A tryptophan, the only one in the target sequence, lay on a strand at one side of the binding site. The target was the phage tail tube protein from Enterobacterales, and the site ran from that tryptophan along an extended stretch of chain, with a helical patch alongside.

Target sequence: MAGSNLQYQGKAFVRVNGQEYPTLDGATFTIGGQQRSPVIGYKVYGFKETPLQATVQATFPNHATLSLADINGMVDVTIIFETDIGSRFLLSRAWNTGQSTLSGGGDISTTFEATEAQAL

Starting minibinder, 73 residues: QNPPSPRYYGIPREVLAELAEDRRELGLGVIFLHPITVDHEPTPEEEEEVEAAQEAQLAALRAEIARARRALQ

Computed backbone of the complex, before any changes:
């Protein structure tokens, strides 16, 4: 019996303003919630407003040229997620949720969401 | 009880409601936002950095709305 979401481990590459910023390894990607009620995103996408959100949680290293403000200001960016086994997913028009954690070492853990993700 | 709580730096709920209404009017979709968390006692410099990030997020959201409004003219 499973109520778990499908989650991949890997690395994200965030593209913004013509630049691409890799995150540290160990990033996670969740395609979207899988409910016991079937495929709400499939069948009710045009009817109901419960969105199936793709989610990336990742950490930017402190040597990256991105400040916390830069990261939290990302509201329309493209993310490529590459899983540890080489699969790739595209998140278009992703946004930073503000769920960022500033660590004492200066690394920034953060979360991006998009309405969908596309397998590449 | 108040365990050591993370510090929360987010866009105020009243402002989020205003942004959500603007986005609804413009067809920009629903965005779910969370406050920034600092998992340790922040220094004053870290507090300033986090507050700047909150302001940047708000500014980016408002810029998106402004751009969408101009496209409708």
């Amino acid at each position: 019996m499973a109520g778990s979401n499908l989650q991949y481990q890997g690395k994200a590459f965030v593209r913004v303003n013509g630049q691409e910023y890799p995150t540290l390894d160990g990033a996670t990607f969740t395609i979207g919630g899988q409910q016991r009620s079937p495929v709400i995103g499939y069948k009710v996408y045009g009817f109901k407003e419960t969105p199936l959100q793709a989610t990336v949680q990742a950490t930017f290293p402190n040597h990256a040229t991105l400040s916390l403000a830069d990261i939290n200001g990302m509201v329309d960016v493209t993310i490529i997620f590459e899983t540890d086994i080489g699969s790739r997913f595209l998140l278009s028009r992703a946004w930073n949720t503000g769920q960022s954690t500033l660590s004492g070492g200066g690394d920034i853990s953060t979360t991006f969401e998009a309405t969908e993700a596309q397998a590449l | 009880q108040n365990p050591p709580s993370p510090r929360y730096y987010g866009i105020p709920r009243e402002v989020l409601a205003e942004l959500a209404e603007d986005r609804r009017e413009l067809g920009l979709g629903v965005i779910f936002l969370h406050p920034i968390t600092v998992d340790h006692e922040p220094t004053p410099e870290e507090e300033e950095e986090v507050e700047a990030a909150q302001e940047a997020q708000l500014a980016a959201l408002r810029a998106e709305i402004a751009r969408a409004r101009r496209a409708l003219q």

The binder's second strand and the loop before it paired with the backbone of the target between T97 and L102, while its second helix covered the target's L68, A69, N72, G73 and V75. Nothing here was measured: every structure was computed, and every change in binding reflects a prediction model's rating of the interface. Each mutant was compared with the reference, the best design up to that point, and its mutations were carried forward only if it became the new reference.

## Mutant 1: P35→L

The binder's P35, in the loop before the second strand, only grazed the target's G98 and Q99. With leucine there, predicted binding was greatly reduced. The model could not place this mutant reliably. Since proline made so little contact, its value probably lay in restricting the backbone and shaping the loop.

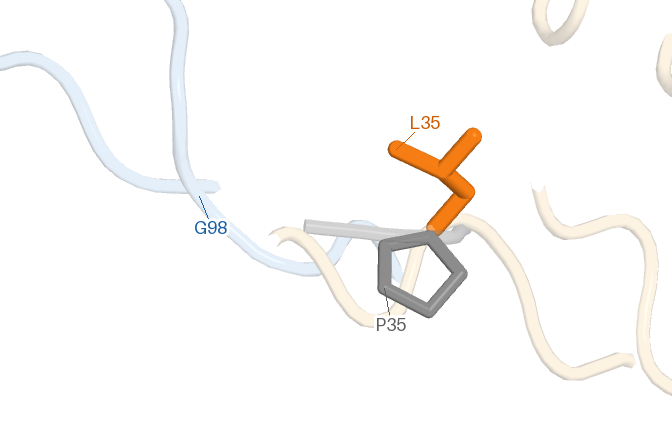
P35→L near the target's G98, with the old side chain in gray, the new one in orange and target residues in blue. The close-ups each come from a single predicted structure, whose polar contacts are dashed; the text follows the consensus of the predictions, so the two can differ.

## Mutant 2: I31→E

In the same loop, the binder's I31 rested against the target's W95. The glutamate mutant was a poorer predicted binder, with no dependable pose. A carboxylate is costly to remove from water and likely made a poor partner for the largely nonpolar indole ring.

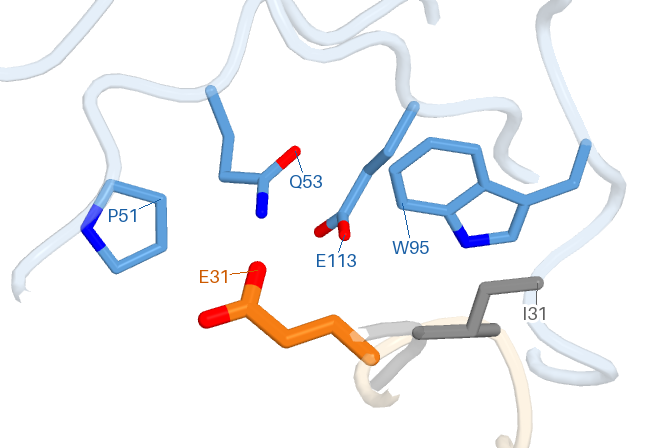
I31→E laid onto the reference pose, with the target's P51, Q53, W95 and E113.

## Mutant 3: I36→L

On the binder's second strand, I36 touched the target's N72 and made a backbone hydrogen bond with G98. Its isomer leucine left the design far less likely to bind, by the model. No clear binding arrangement emerged. Isoleucine branches at the beta carbon and favors strand conformations, so shape probably mattered beyond hydrophobicity.

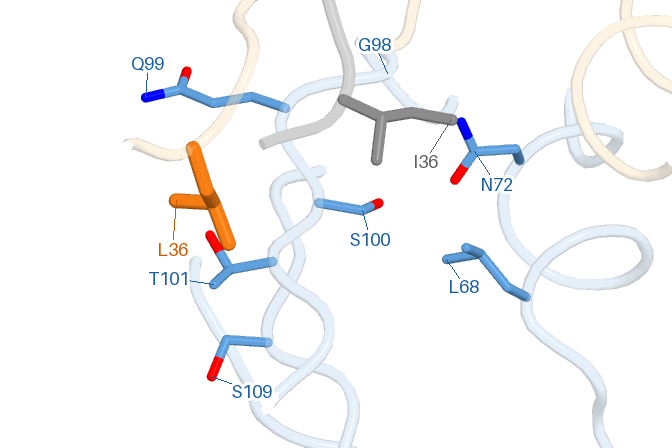
I36→L overlaid on the reference pose, among target residues including L68, N72 and G98.

## Mutant 4: H34→G + D39→T

Both positions lay in loops flanking the binder's second strand. H34 paired its backbone with the target's T97 and touched Q99, while D39 contacted the target's T101. Predicted binding was sharply reduced, and the pose was uncertain. Glycine may have loosened the loop, but its effect could not be separated from that of threonine.

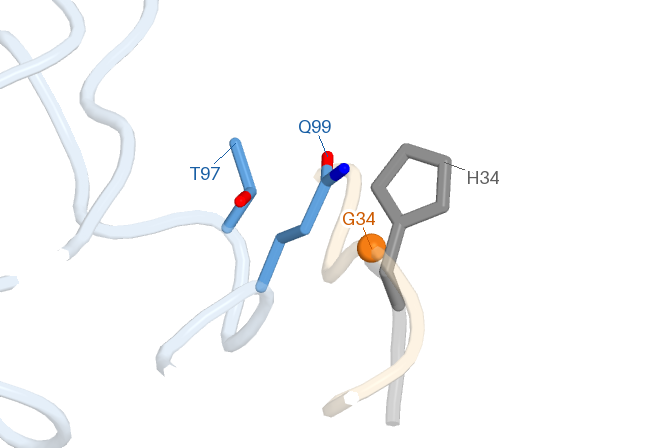
H34→G laid onto the reference pose, beside the target's T97 and Q99.

## Mutant 5: L33→E + A56→F

The binder's loop residue L33 lay against the target's T97, and its helical A56 against the target's A69. This pair of mutations gave a poorer predicted binder that could not be placed with confidence. Either charge at a nonpolar contact or crowding at the helix could have been responsible.

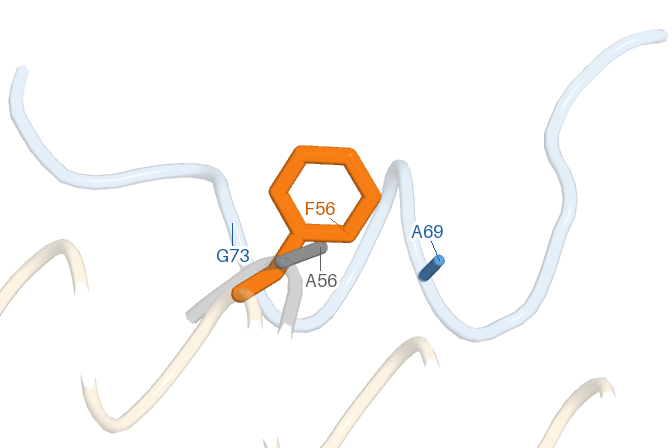
A56→F with the target's A69 and G73.

## Mutant 6: D39→I + A56→W

Here the binder's D39, next to the target's T101, became hydrophobic, and A56, facing the target's A69, took the largest side chain. By the model, the mutant was much less likely to bind. It had no reliable pose. Both aromatic replacements of A56 had accompanied losses, which suggested limited room, though neither was tested alone.

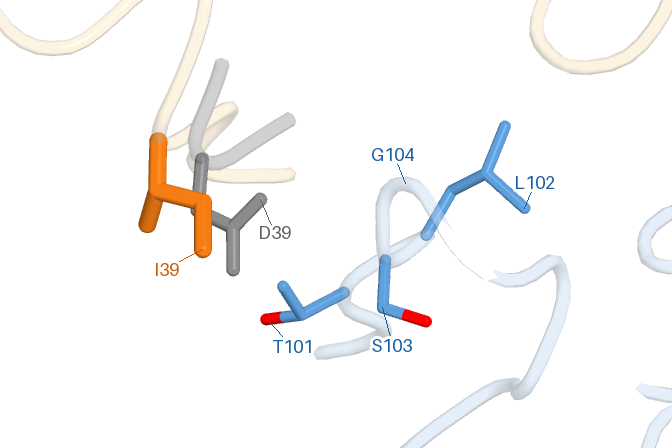
D39→I overlaid on the reference pose, with the target's T101 through G104.

## Mutant 7: F32→R + E49→Q

The binder's loop residue F32 made only glancing contact with the target's W95, T97 and E113, and E49 on its second helix leaned on the target's L68. Predicted binding was greatly improved, and this mutant became the reference.

R32 formed a salt bridge with the target's E113, while Q49 only brushed the target's L68 and L102. Farther away, the binder's H40 gained a hydrogen bond to the backbone of the target's G104. Charge pairing plausibly helped, as might removing a charge beside a leucine, but neither mutation could be credited alone.

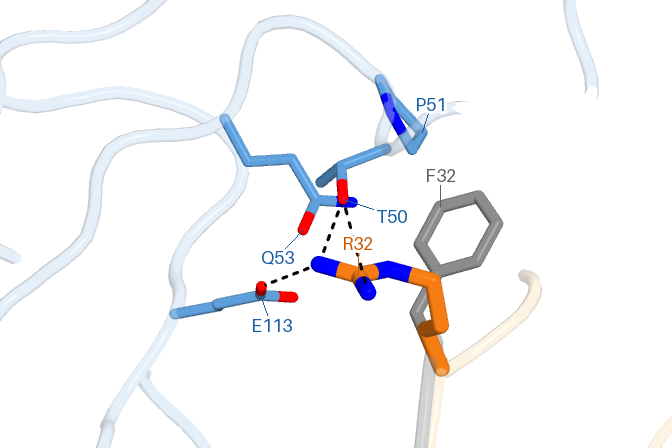
F32→R with the target's T50, P51, Q53 and E113.

## Mutant 8: I36→Y + H40→S

The binder's I36 still met the target's N72 and G98, and its loop residue H40 lay on the target's S103 and G104, hydrogen bonding to the latter's backbone. The double mutant was a far poorer predicted binder, without a trustworthy pose. Since even leucine had been disfavored at position 36, tyrosine was a likely misfit, although losing histidine may also have contributed.

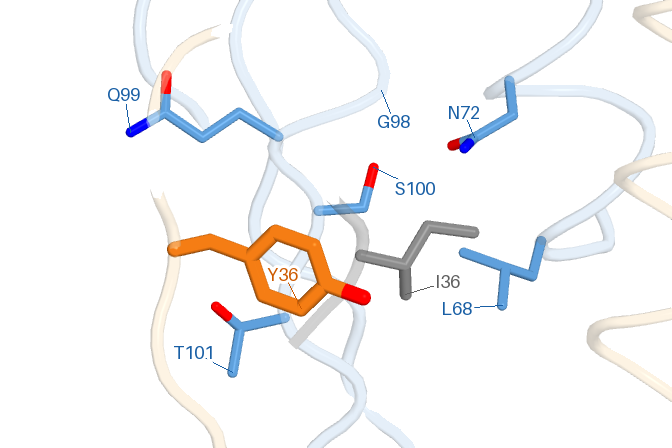
I36→Y laid onto the reference pose, among target residues including L68, N72 and G98.

## Mutant 9: I31→P + H34→L

These mutations replaced the binder's I31, on the target's W95, and H34, on the target's T97 and Q99. Predicted binding was reduced. P31 and L34 kept the same contacts, including the backbone hydrogen bond, so the local contacts did not explain the loss. Elsewhere, the binder's E64 came close to the target's D76, a possible source of repulsion.

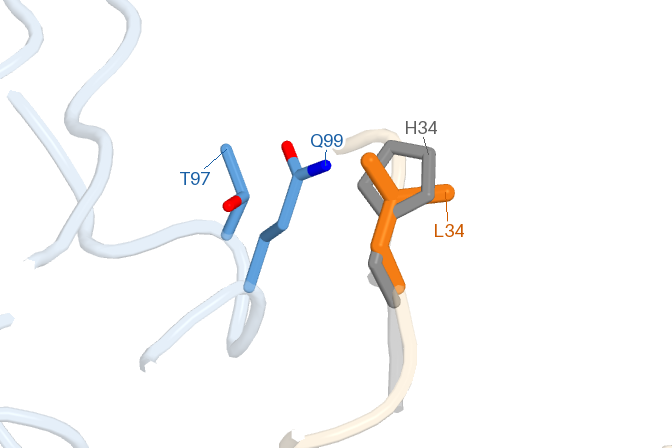
H34→L beside the target's T97 and Q99.

## Mutant 10: G29→P + L61→I

The binder's loop residue G29 had no consistent contact with the target, whereas L61 on its second helix sat against the target's V75. The result was a better predicted binder, which took over as the reference.

P29 now rested on the target's T115, while I61 only skimmed V75. The binder also gained hydrogen bonds from its V30 backbone to the target's Q53 and from D39 to the target's G104 backbone, and its E64 reached V75. Proline may have steadied the loop in a useful shape, though its contribution was not isolated.

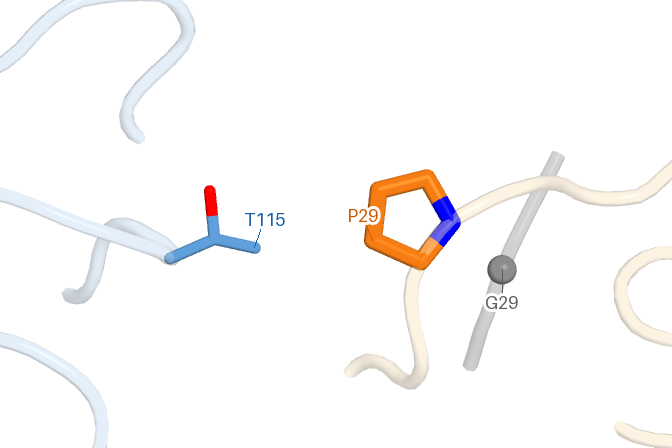
G29→P next to the target's T115.

## Mutant 11: D39→F

By now the binder's D39 touched the target's T101 and S103, paired backbones with L102 and hydrogen bonded to the G104 backbone. Phenylalanine made binding much less likely, by the model, and left the pose unresolved. Its bulky ring cannot accept a hydrogen bond as aspartate does, so this position probably needed a compact polar group.

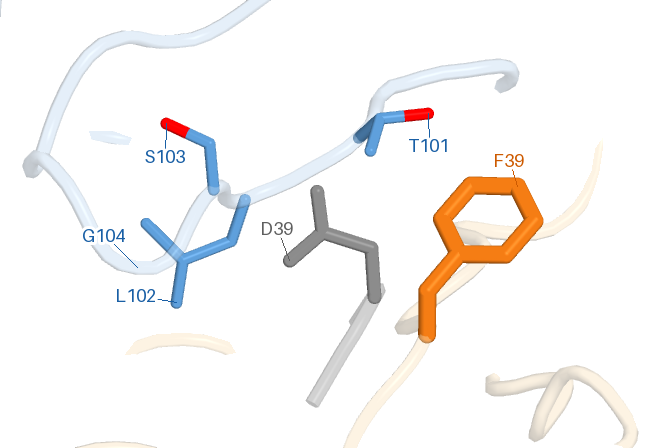
D39→F overlaid on the reference pose, with the target's T101 through G104.

## Mutant 12: H40→S

This time serine alone replaced the binder's H40, which covered the target's S103 and G104 and bonded to the G104 backbone. Predicted binding was greatly reduced, with no reliable placement. This mutation was therefore damaging even without I36→Y. Serine is polar but was probably too short to reproduce histidine's contacts.

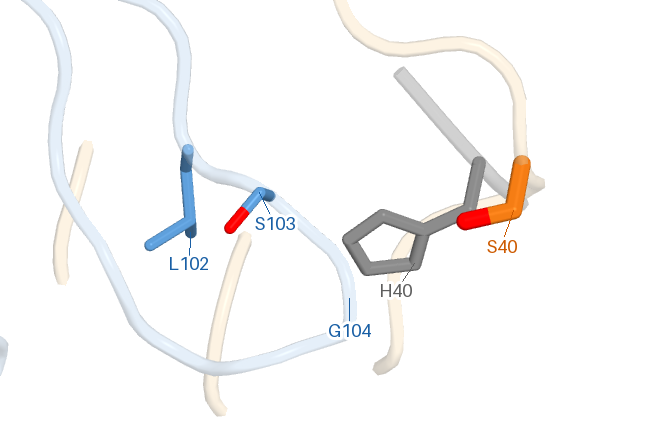
H40→S laid onto the reference pose, with the target's L102, S103 and G104.

## Mutant 13: V38→Y + D39→N

The binder's strand residue V38 lightly touched the target's L102, and D39 held its contacts from T101 to G104. Changing both produced a much poorer predicted binder of uncertain pose. Asparagine resembles aspartate in size but is uncharged and a weaker acceptor, which may have mattered. The bulk of tyrosine was an equally possible cause.

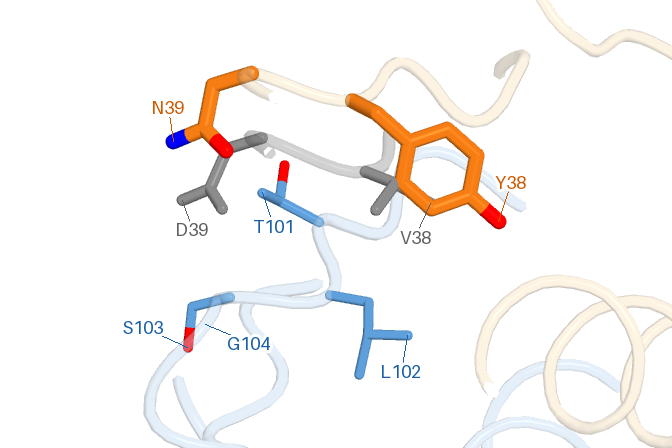
V38→Y + D39→N overlaid on the reference pose, with the target's T101 through G104.

## Mutant 14: H34→P + Q49→A

The binder's H34 paired backbones with the target's T97 and touched Q99, while Q49 had marginal contact with the target's L68 and L102. The model rated this mutant far less likely to bind and found no convincing pose. Proline lacks an amide hydrogen and constrains the chain, so it may have disrupted the pairing. A cost from alanine could not be excluded.

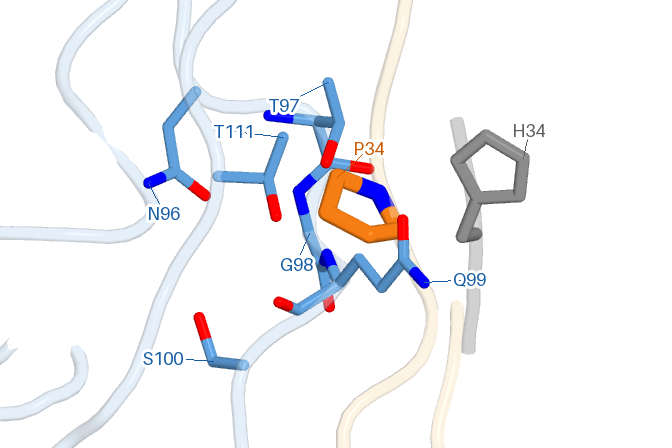
H34→P laid onto the reference pose, with the target's N96 through S100 and T111.

## Mutant 15: E46→M + E64→V

On the binder's second helix, E46 lay against the target's L102, while E64 touched the target's V75 and formed a salt bridge with R93. Predicted binding was severely reduced, and no dependable complex emerged. Possible causes included the missing charge pair, valine's low helix propensity and altered packing at position 46.

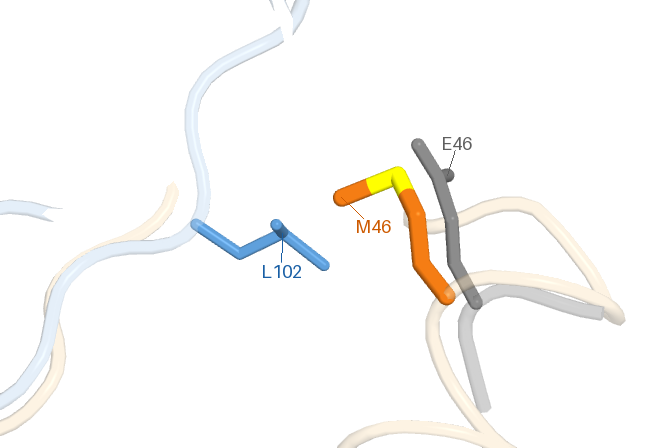
E46→M overlaid on the reference pose, beside the target's L102.

## Mutant 16: Y8→R

Y8, on the binder's first strand, made no lasting contact with the target. Arginine improved predicted binding, and the mutant became the reference. R8 had no regular target contact either, and the salt bridge between the binder's R32 and the target's E113 disappeared. The contacts did not explain this gain.

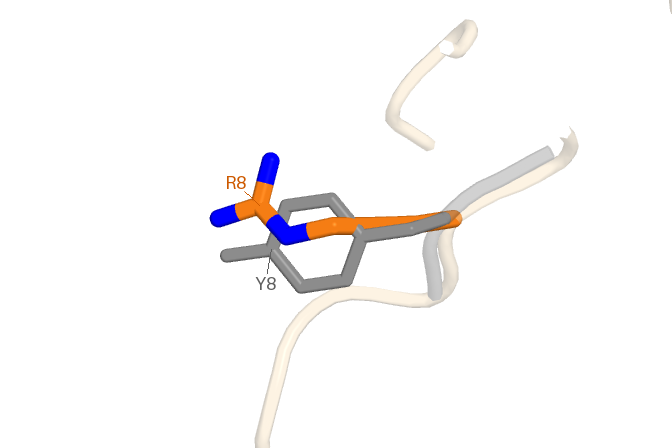
Y8→R, with no target residue near enough to be drawn.

## Mutant 17: Q57→N

From the binder's second helix, Q57 touched the target's N72 and hydrogen bonded to the N96 backbone. The shorter amide gave a poorer predicted binder. N57 kept those contacts and added a hydrogen bond to the N72 backbone, but the binder's I36 lost contact with the target's L68. The shorter reach may have shifted the interface at the expense of nonpolar packing.

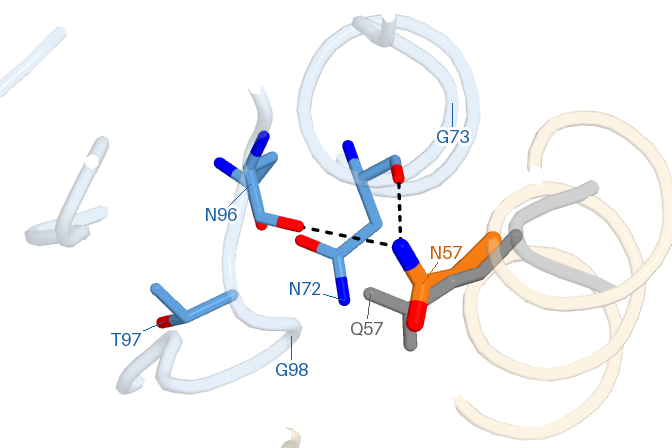
Q57→N with the target's N72, G73, N96, T97 and G98.

## Mutant 18: V30→F

The binder's loop residue V30 hydrogen bonded through its backbone to the target's Q53. Predicted binding was essentially unchanged with phenylalanine, and the reference was retained. F30 made the same bond, presumably because that interaction depended little on the side chain.

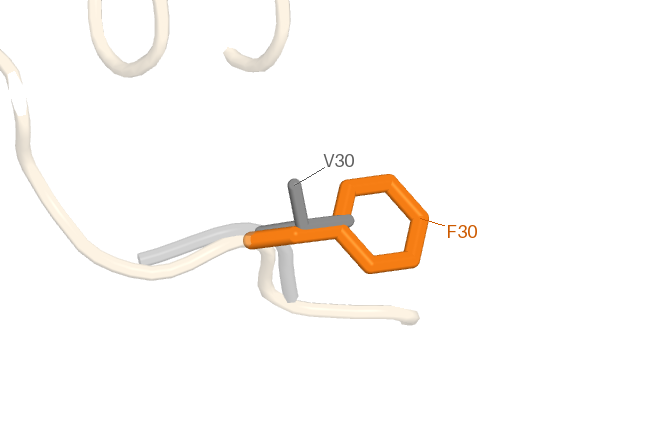
V30→F, with no target residue close enough to be shown.

## The final design and what the target favored

The best design was mutant 16, carrying Y8→R + G29→P + F32→R + E49→Q + L61→I. It was a far better predicted binder than the start, with a confidently modelled interface.

Final sequence: QNPPSPRRYGIPREVLAELAEDRRELGLPVIRLHPITVDHEPTPEEEEQVEAAQEAQLAAIRAEIARARRALQ

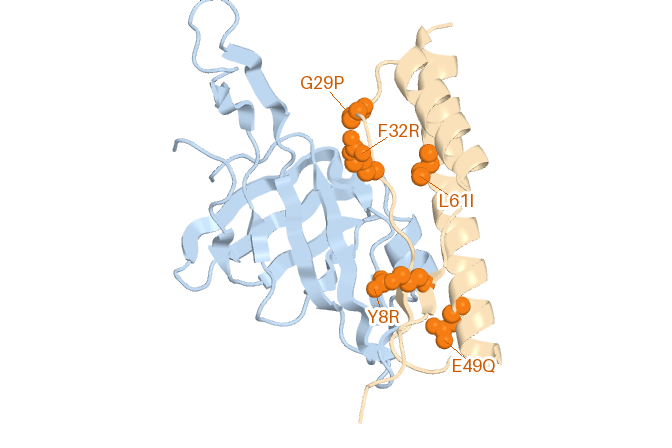
The whole final complex, with the target in pale blue, the binder in pale orange and side chains that differ from the start as orange spheres.

The predictions favored a binder that paired its backbone with the target's T97, S100 and L102, here through H34, T37 and D39. Along that binder segment they preferred proline at 35, beta-branched isoleucine at 36, and aspartate and histidine at 39 and 40 to reach the target's G104 backbone. Every mutant that altered one of these four positions fared far worse.

In the preceding loop, the model favored nonpolar isoleucine at 31 against the target's W95. The binder's P29 and R32 each arrived in a favorable pair, although the R32 salt bridge did not persist. Position 30 tolerated an aromatic ring, and arginine at 8 helped for no evident reason.

On the binder's second helix, small alanines at 53, 56 and 60 fitted against the target's helical patch, glutamine at 57 reached the target's N96, and glutamates at 46 and 64 lay on the target's L102 and V75. The predictions argued against a negative charge at 31 and a shorter amide at 57. Less certainly, because these came only in pairs, they also argued against replacing the binder's H34, putting charge at 33 or aromatic bulk at 56, and making both 46 and 64 hydrophobic.